Biochemist: The target is a cyclic nucleotide-binding domain-containing protein from Portibacter lacus, and the binder is a nanobody. Residues are numbered straight along each chain, not by an antibody scheme.
Target sequence: MYIVKKGAVRHFRIAKDGSEYNTWFSFEDDIIAVLKSTVRESPSNTGIIAMEDTTFLSISQSEIDNLRIKHHSFETFSRRLIEEYFIFMEQRAFSAQANTALQKYAELLSANPKVMDRVTQTQIASYLGIKKETFTRIKKKMKNLSSS
Starting nanobody, our first working design: QVQLVETGGGLVQAGGSLRLSCAASGRNFRKLVMAWFRQAPGTEREFVALIAYGGITVYADSVKGRFVISRDNDKNMAYLQMNSLKSEDTAIYYCGAATLASFFEYPGSEEAFYWGQGTQVTVSS

In silico complex, binder last:
Amino acid sequence: MYIVKKGAVRHFRIAKDGSEYNTWFSFEDDIIAVLKSTVRESPSNTGIIAMEDTTFLSISQSEIDNLRIKHHSFETFSRRLIEEYFIFMEQRAFSAQANTALQKYAELLSANPKVMDRVTQTQIASYLGIKKETFTRIKKKMKNLSSS
Amino acid sequence: QVQLVETGGGLVQAGGSLRLSCAASGRNFRKLVMAWFRQAPGTEREFVALIAYGGITVYADSVKGRFVISRDNDKNMAYLQMNSLKSEDTAIYYCGAATLASFFEYPGSEEAFYWGQGTQVTVSS
Repeated sequence: MYIVKKGAVRHFRIAKDGSEYNTWFSFEDDIIAVLKSTVRESPSNTGIIAMEDTTFLSISQSEIDNLRIKHHSFETFSRRLIEEYFIFMEQRAFSAQANTALQKYAELLSANPKVMDRVTQTQIASYLGIKKETFTRIKKKMKNLSSS
Repeated sequence: QVQLVETGGGLVQAGGSLRLSCAASGRNFRKLVMAWFRQAPGTEREFVALIAYGGITVYADSVKGRFVISRDNDKNMAYLQMNSLKSEDTAIYYCGAATLASFFEYPGSEEAFYWGQGTQVTVSS
């Protein structure tokens, strides 16, 4: 399991044509990976790139299992945390297919209210699947909804 | 870097109810693991309940079914609703807050948490 201690990363995917797309952004205290080393297939078309100086806490599955045995408060918490992470990953995959650019932007702002201070507009537009010029219109729509 | 203030303690009769509140300031509240611990005289501080990101809750067996932890991310508040109180629930109740990283980096340690000053709960017969 990897947790961001300080900094920011972007998650990306490479399509068959070689083009790169941002799929999410992670900041302090976000879980960015949970998969066991025994998973049959590594996603070779996905990756993580630091957007600034970034440090991680790395904790193995065996270390998590030891914490569950040693500390009663960890047993249910760690299991539920991993379950919530996989539900979140499923929701992101569904959102990428089903949600509009405006909905994706709202989800991003809800998760990270200060995202505009840490991520470039070009990187956010890539996540939304739109051109940077179109992103200006999406920001304006969101601003009007927030003021109502 | 996180400051915590507990309120809502007091004297209550056995079988009664009490609601504790914890106001947090500083770091991004919605990402904090919020917890309640308690300490009776002559004992170590013991875990009561926690609430984390995504609505994850964990309770000590001694309070399960009687206590409910909740949070209001808009107000930076955590709450402990204590029902069916018993004399053995008499203690100083401490609000704690941990980042997810510190929670795993310092497991089972008071070092993982920022602490409030505590609030006294006394359950009379």
Every structure and every effect on binding here is a computer prediction, not a measurement. Real talk: is A101L, in CDR3, bad news for binding?

Structural biologist: Yes, binding is predicted to suffer, so the working design stays as it is. The backbone of A101 hydrogen-bonds to target D29. L101 loses that bond and lies against target K5 and L57 instead. The binder's E105 also loses its salt bridge with K5, and I56 its contact with target F77. The new leucine contacts probably don't repay those losses.

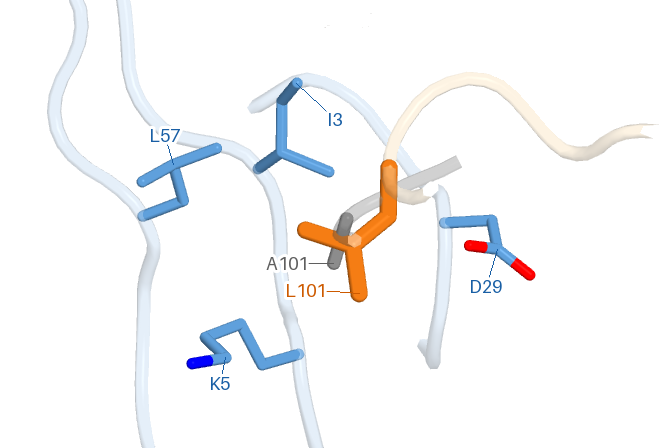
Close-up of A101L, with the old side chain in gray, the new one in orange, and target residues I3, K5, D29 and L57 in blue. Each close-up shows one of several predicted models, with close polar atoms joined by dashes; some don't hold up in repeat predictions, and the text doesn't count them.

Biochemist: Is I56V, in CDR2, a neutral change as far as binding goes?

Structural biologist: No, it's predicted to be detrimental, and I56 stays. The isoleucine rests against target F77, R80, L81 and E84. Valine is one carbon shorter and keeps only F77 and R80. The likely reason is simply size: less nonpolar surface is covered.

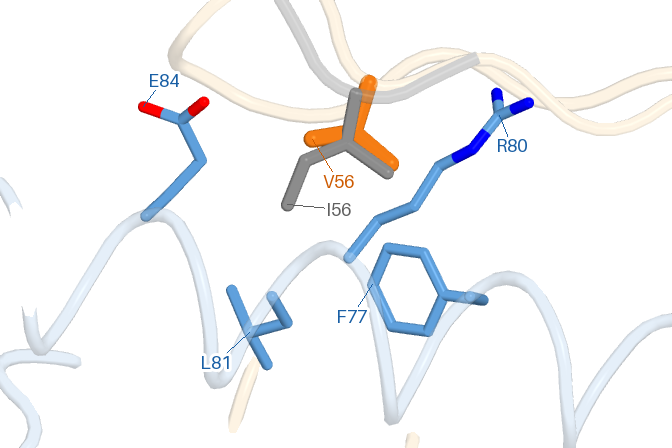
Close-up of I56V with target residues F77, R80, L81 and E84.

Biochemist: I'd welcome your opinion on R30K in CDR1. Does it push the affinity of the binder up or down?

Structural biologist: Neither direction, according to the predictions, so R30 stays. The arginine has no steady contact with the target. K30 gains a hydrogen bond to the backbone of target S110, but the positive charge is the same as before. One added bond at this edge seems to count for little.

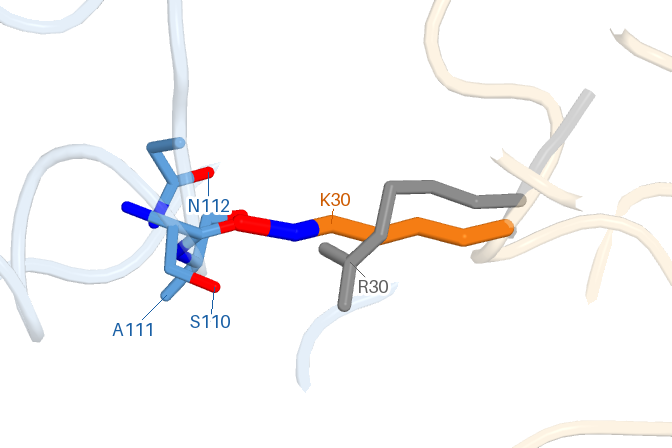
Close-up of R30K with target residues S110, A111 and N112.

Biochemist: Real talk, is T99S in CDR3 bad news?

Structural biologist: No, it's neutral news: predicted binding is about the same, and the working design keeps T99. Threonine only grazes target D29, and so does serine, which is smaller by a methyl group. K31 of the binder loses its hydrogen bond to target N112 in this model, without a visible penalty.

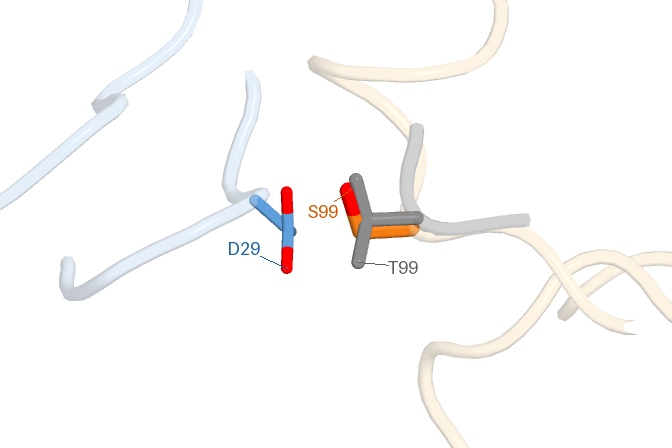
Close-up of T99S with target residue D29.

Biochemist: Now two mutations together, I56Q in CDR2 and L100N in CDR3. Is the pair neutral for binding?

Structural biologist: No, it's predicted to be strongly detrimental, and neither is kept. I56 has the contacts we discussed, and L100 lies against target I3, D29, I31, F77 and L81. The model can't place the new side chains reliably, so there are no new contacts to read. Polar amides are probably a poor match for such a greasy surface, but the pair doesn't tell us how much each mutation contributes.

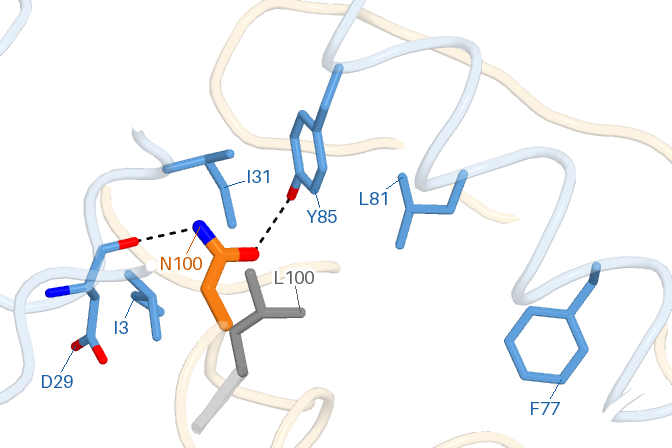
Close-up of L100N with target residues I3, D29, I31, F77, L81 and Y85.

Biochemist: And I56R alone: does it push affinity up or down?

Structural biologist: Down, and by a lot, in the predictions. I56 remains. Again the new side chain has no trustworthy placement. Arginine brings a positive charge to a spot lined by F77 and L81 and next to R80, which is also positive, so both burial and charge plausibly work against it.

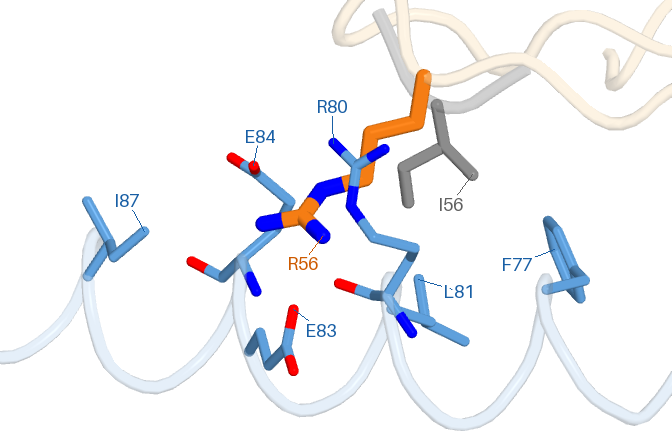
Close-up of I56R, laid onto the earlier design's pose, with target residues F77, R80, L81, E83, E84 and I87.

Biochemist: Further along CDR3 is P107. Real talk, is P107G bad news for binding?

Structural biologist: No, good news: binding is predicted to rise, and G107 enters the working design. The contacts don't explain it, though. The proline lies against target L67 and F74, whereas glycine, with no side chain to speak of, only brushes L67, H71 and F74.

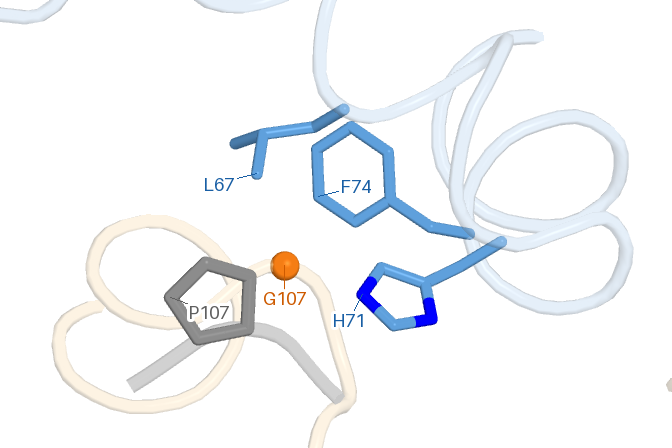
Close-up of P107G with target residues L67, H71 and F74.

Biochemist: From that G107 design, take Y53E in CDR2 with F104S in CDR3. Is that neutral?

Structural biologist: No, it's predicted to be highly detrimental, and both are dropped. Y53 merely skims target A111, while F104 is buried against M1, I3, F74, F77, S78 and L81. Neither replacement is placed with confidence. Losing a large aromatic ring for a small polar serine is the likelier cause, but Y53E was never tried alone.

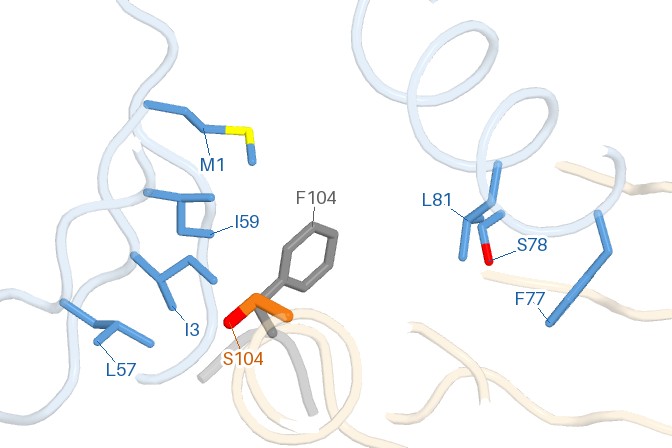
Close-up of F104S with target residues M1, I3, L57, I59, F77, S78 and L81.

Biochemist: I'd welcome your opinion on K31Y in CDR1: affinity up or down?

Structural biologist: Down, by prediction, so K31 stays. The lysine forms a salt bridge with target D30, hydrogen-bonds to N112 and to the backbone of E28, and lies along D29. Y31 keeps none of that and has just a hydrogen bond to the backbone of A111. An uncharged ring can't answer the acidic residues there, which probably explains the drop.

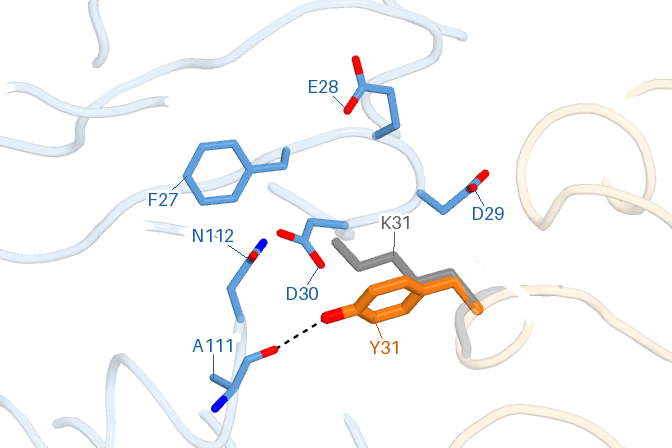
Close-up of K31Y with target residues F27, E28, D29, D30, A111 and N112.

Biochemist: Real talk, are L50F in CDR2 and F103Y in CDR3, made together, bad news?

Structural biologist: Yes, predicted binding suffers, and neither is carried forward. Yet the contacts look respectable. F50 adds target F74 to the F77 contact that L50 has. Y103 gives up F74 but keeps F77, reaches S78 and L81, and hydrogen-bonds to S78. Some neighbouring contacts go, such as the binder's F47 with S73, while others appear. Nothing here clearly accounts for the loss, or says which mutation causes it.

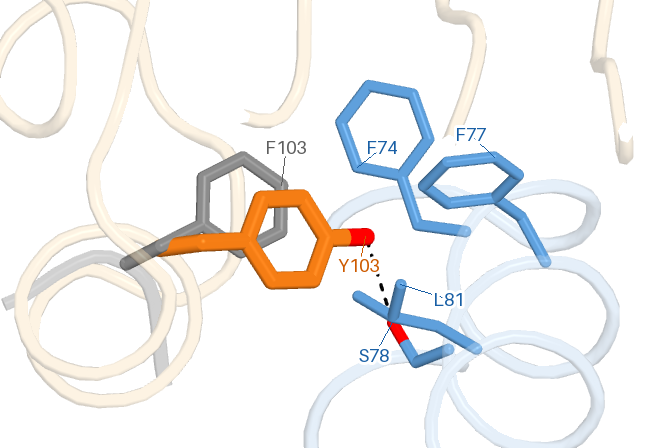
Close-up of F103Y with target residues F74, F77, S78 and L81.

Biochemist: Back to position 107. Is G107M a neutral change?

Structural biologist: No, it's predicted to be beneficial, and M107 joins the working design. Where glycine only brushed the target, methionine lies against E63, N66 and L67. A long, flexible, nonpolar side chain probably covers surface that glycine left open. F47 and L50 of the binder also pick up contacts with target F74.

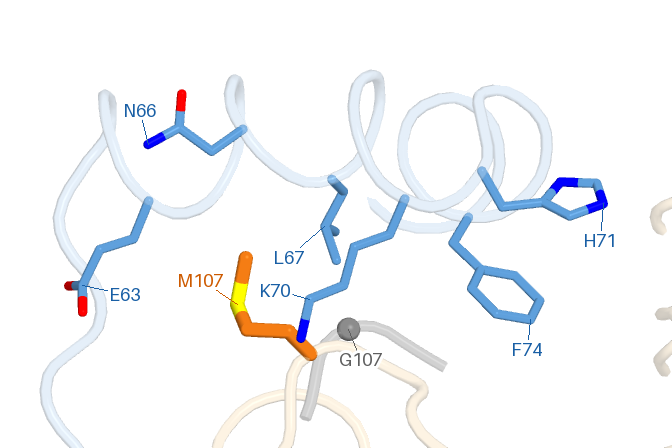
Close-up of G107M with target residues E63, N66, L67, K70, H71 and F74.

Biochemist: With M107 in place, try A52L in CDR2 and F104E in CDR3. Affinity up or down?

Structural biologist: Sharply down in the predictions, so A52 and F104 both stay. A52 touches target F77, and F104 now reaches M1, I3, I59, L67, F77, S78 and L81. Neither new side chain can be placed reliably. A negative charge in that nonpolar pocket is a plausible culprit, though A52L could share the blame.

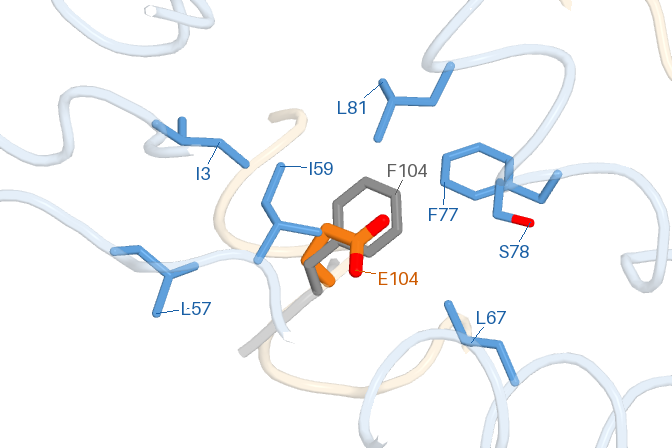
Close-up of F104E with target residues I3, L57, I59, L67, F77, S78 and L81.

Biochemist: Real talk, is I56V with V58N, both in CDR2, bad news for binding?

Structural biologist: Yes, predicted binding suffers badly, and the working design is unchanged. This time V56 keeps all four of isoleucine's target contacts. N58 keeps V58's contacts with S73 and F77 and adds a hydrogen bond to the backbone of S73. Elsewhere, the binder's V33 and L100 lose F77, and Y53 loses L81. That thinning around the core may matter, but the pair can't be untangled.

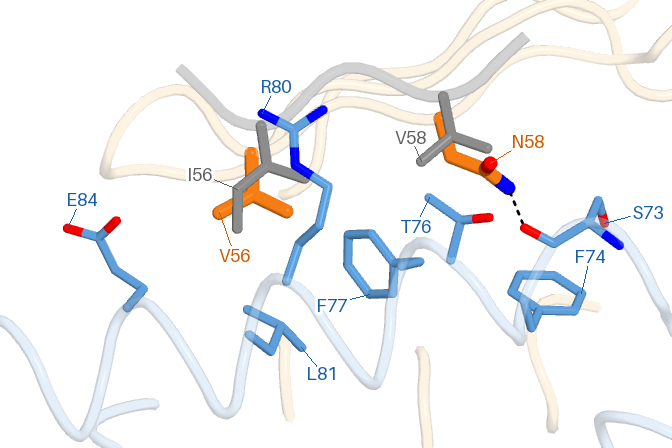
Close-up of I56V and V58N with target residues S73, F74, T76, F77, R80, L81 and E84.

Biochemist: Is M107D neutral?

Structural biologist: No, it's predicted to be strongly detrimental, and M107 stays. The aspartate does find a partner, a salt bridge with target K70, but it gives up methionine's contacts with E63, N66 and L67. It also puts a negative charge in the neighbourhood of E63, which is negative too. The salt bridge evidently doesn't make up for this in the predictions.

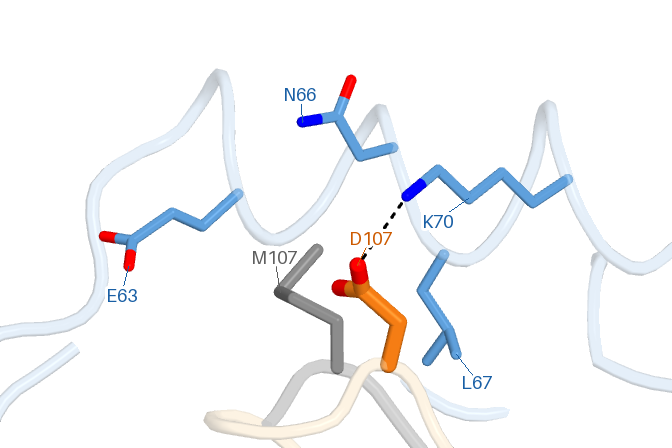
Close-up of M107D with target residues E63, N66, L67 and K70.

Biochemist: What about V58A: does it push affinity up or down?

Structural biologist: Neither direction, it seems from the predictions, and V58 stays. Alanine keeps the contact with target S73 but is too small to hold F77. Several small changes elsewhere go both ways: K31 regains D29 and the binder's D61 hydrogen-bonds to H72, while F47 loses S73. They may roughly cancel.

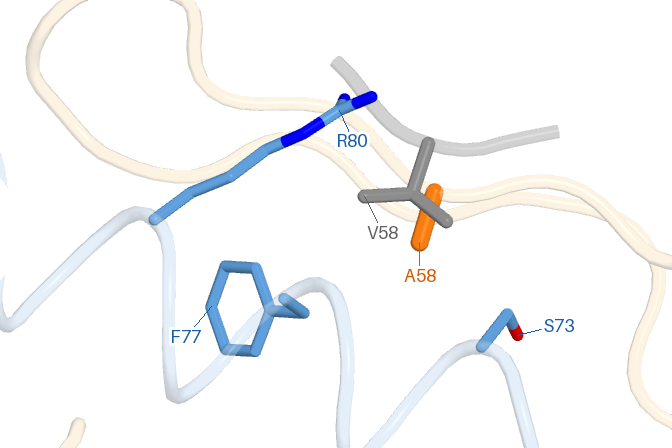
Close-up of V58A with target residues S73, F77 and R80.

Biochemist: Return to position 101. Real talk, is A101D bad news?

Structural biologist: Yes, predicted binding falls steeply, and A101 stays. In the working design it touches target K5, and its backbone hydrogen-bonds to D29. D101 has no dependable placement. An acid so near D29 probably meets repulsion, and nearby K5 doesn't appear to rescue it.

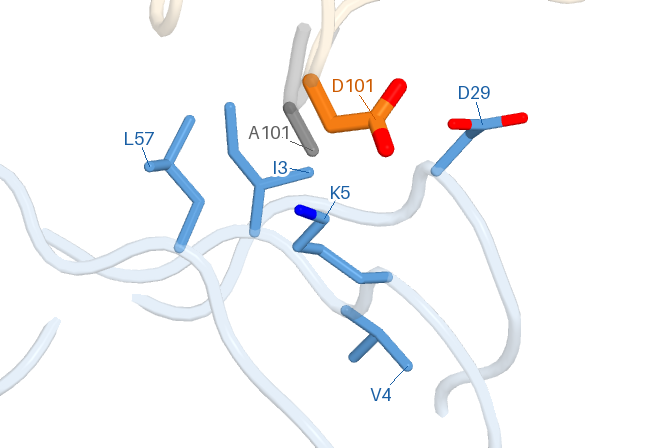
Close-up of A101D with target residues I3, V4, K5, D29 and L57.

Biochemist: Then T57D in CDR2 together with A101L, the CDR3 mutation we began with. Is the pair neutral?

Structural biologist: No, it's predicted to be beneficial, and both enter the working design. D57 keeps the backbone hydrogen bond to target R80 that T57 makes, and adds a negative charge near that arginine, which may help. L101 again gives up the bond to D29, but now lies against I3, K5 and L57. A101L alone was predicted to weaken the starting design, before M107 was present. So T57D, the changed background or both could matter, and no test separates them.

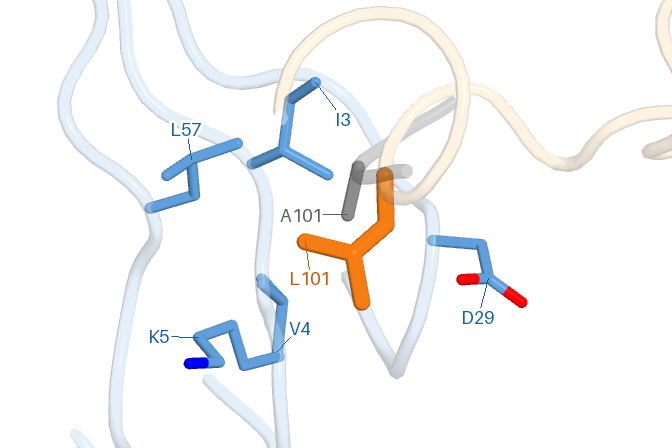
Close-up of A101L with target residues I3, V4, K5, D29 and L57.

Biochemist: So which design is best overall?

Structural biologist: This last one, with T57D, A101L and P107M relative to the start. It is predicted to bind far better than the starting nanobody.
Best design: QVQLVETGGGLVQAGGSLRLSCAASGRNFRKLVMAWFRQAPGTEREFVALIAYGGIDVYADSVKGRFVISRDNDKNMAYLQMNSLKSEDTAIYYCGAATLLSFFEYMGSEEAFYWGQGTQVTVSS

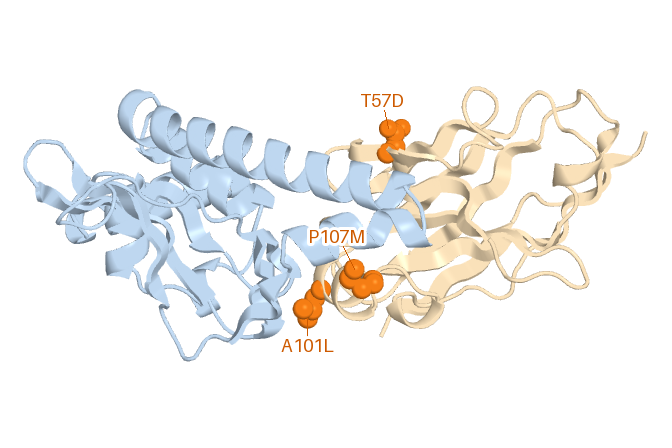
The whole final complex, with the target in pale blue, the binder in pale orange, and the side chains that differ from the start as orange spheres.

Biochemist: What does this target want from a binder?

Structural biologist: The predictions favor a nonpolar core around target F77 and L81. Position 56 wants a full-sized isoleucine: valine alone is weaker, and arginine much weaker. Keep F104 and L100 large and nonpolar too, although their polar or charged replacements were only tried alongside other mutations. Position 58 tolerates alanine; asparagine is doubtful, having been tested only with I56V.

Biochemist: And around that core?

Structural biologist: Keep a lysine at 31 to face D30 and its acidic neighbours. At 107, favor methionine, which reaches L67, and avoid aspartate, even with K70 in range. At 101, avoid aspartate near D29; leucine depends on context, and is favored only together with D57 in the later design. Positions 30 and 99 accept the close substitutes tried. And don't just count contacts: P107G is predicted to help while touching less, and L50F with F103Y to hurt despite new contacts.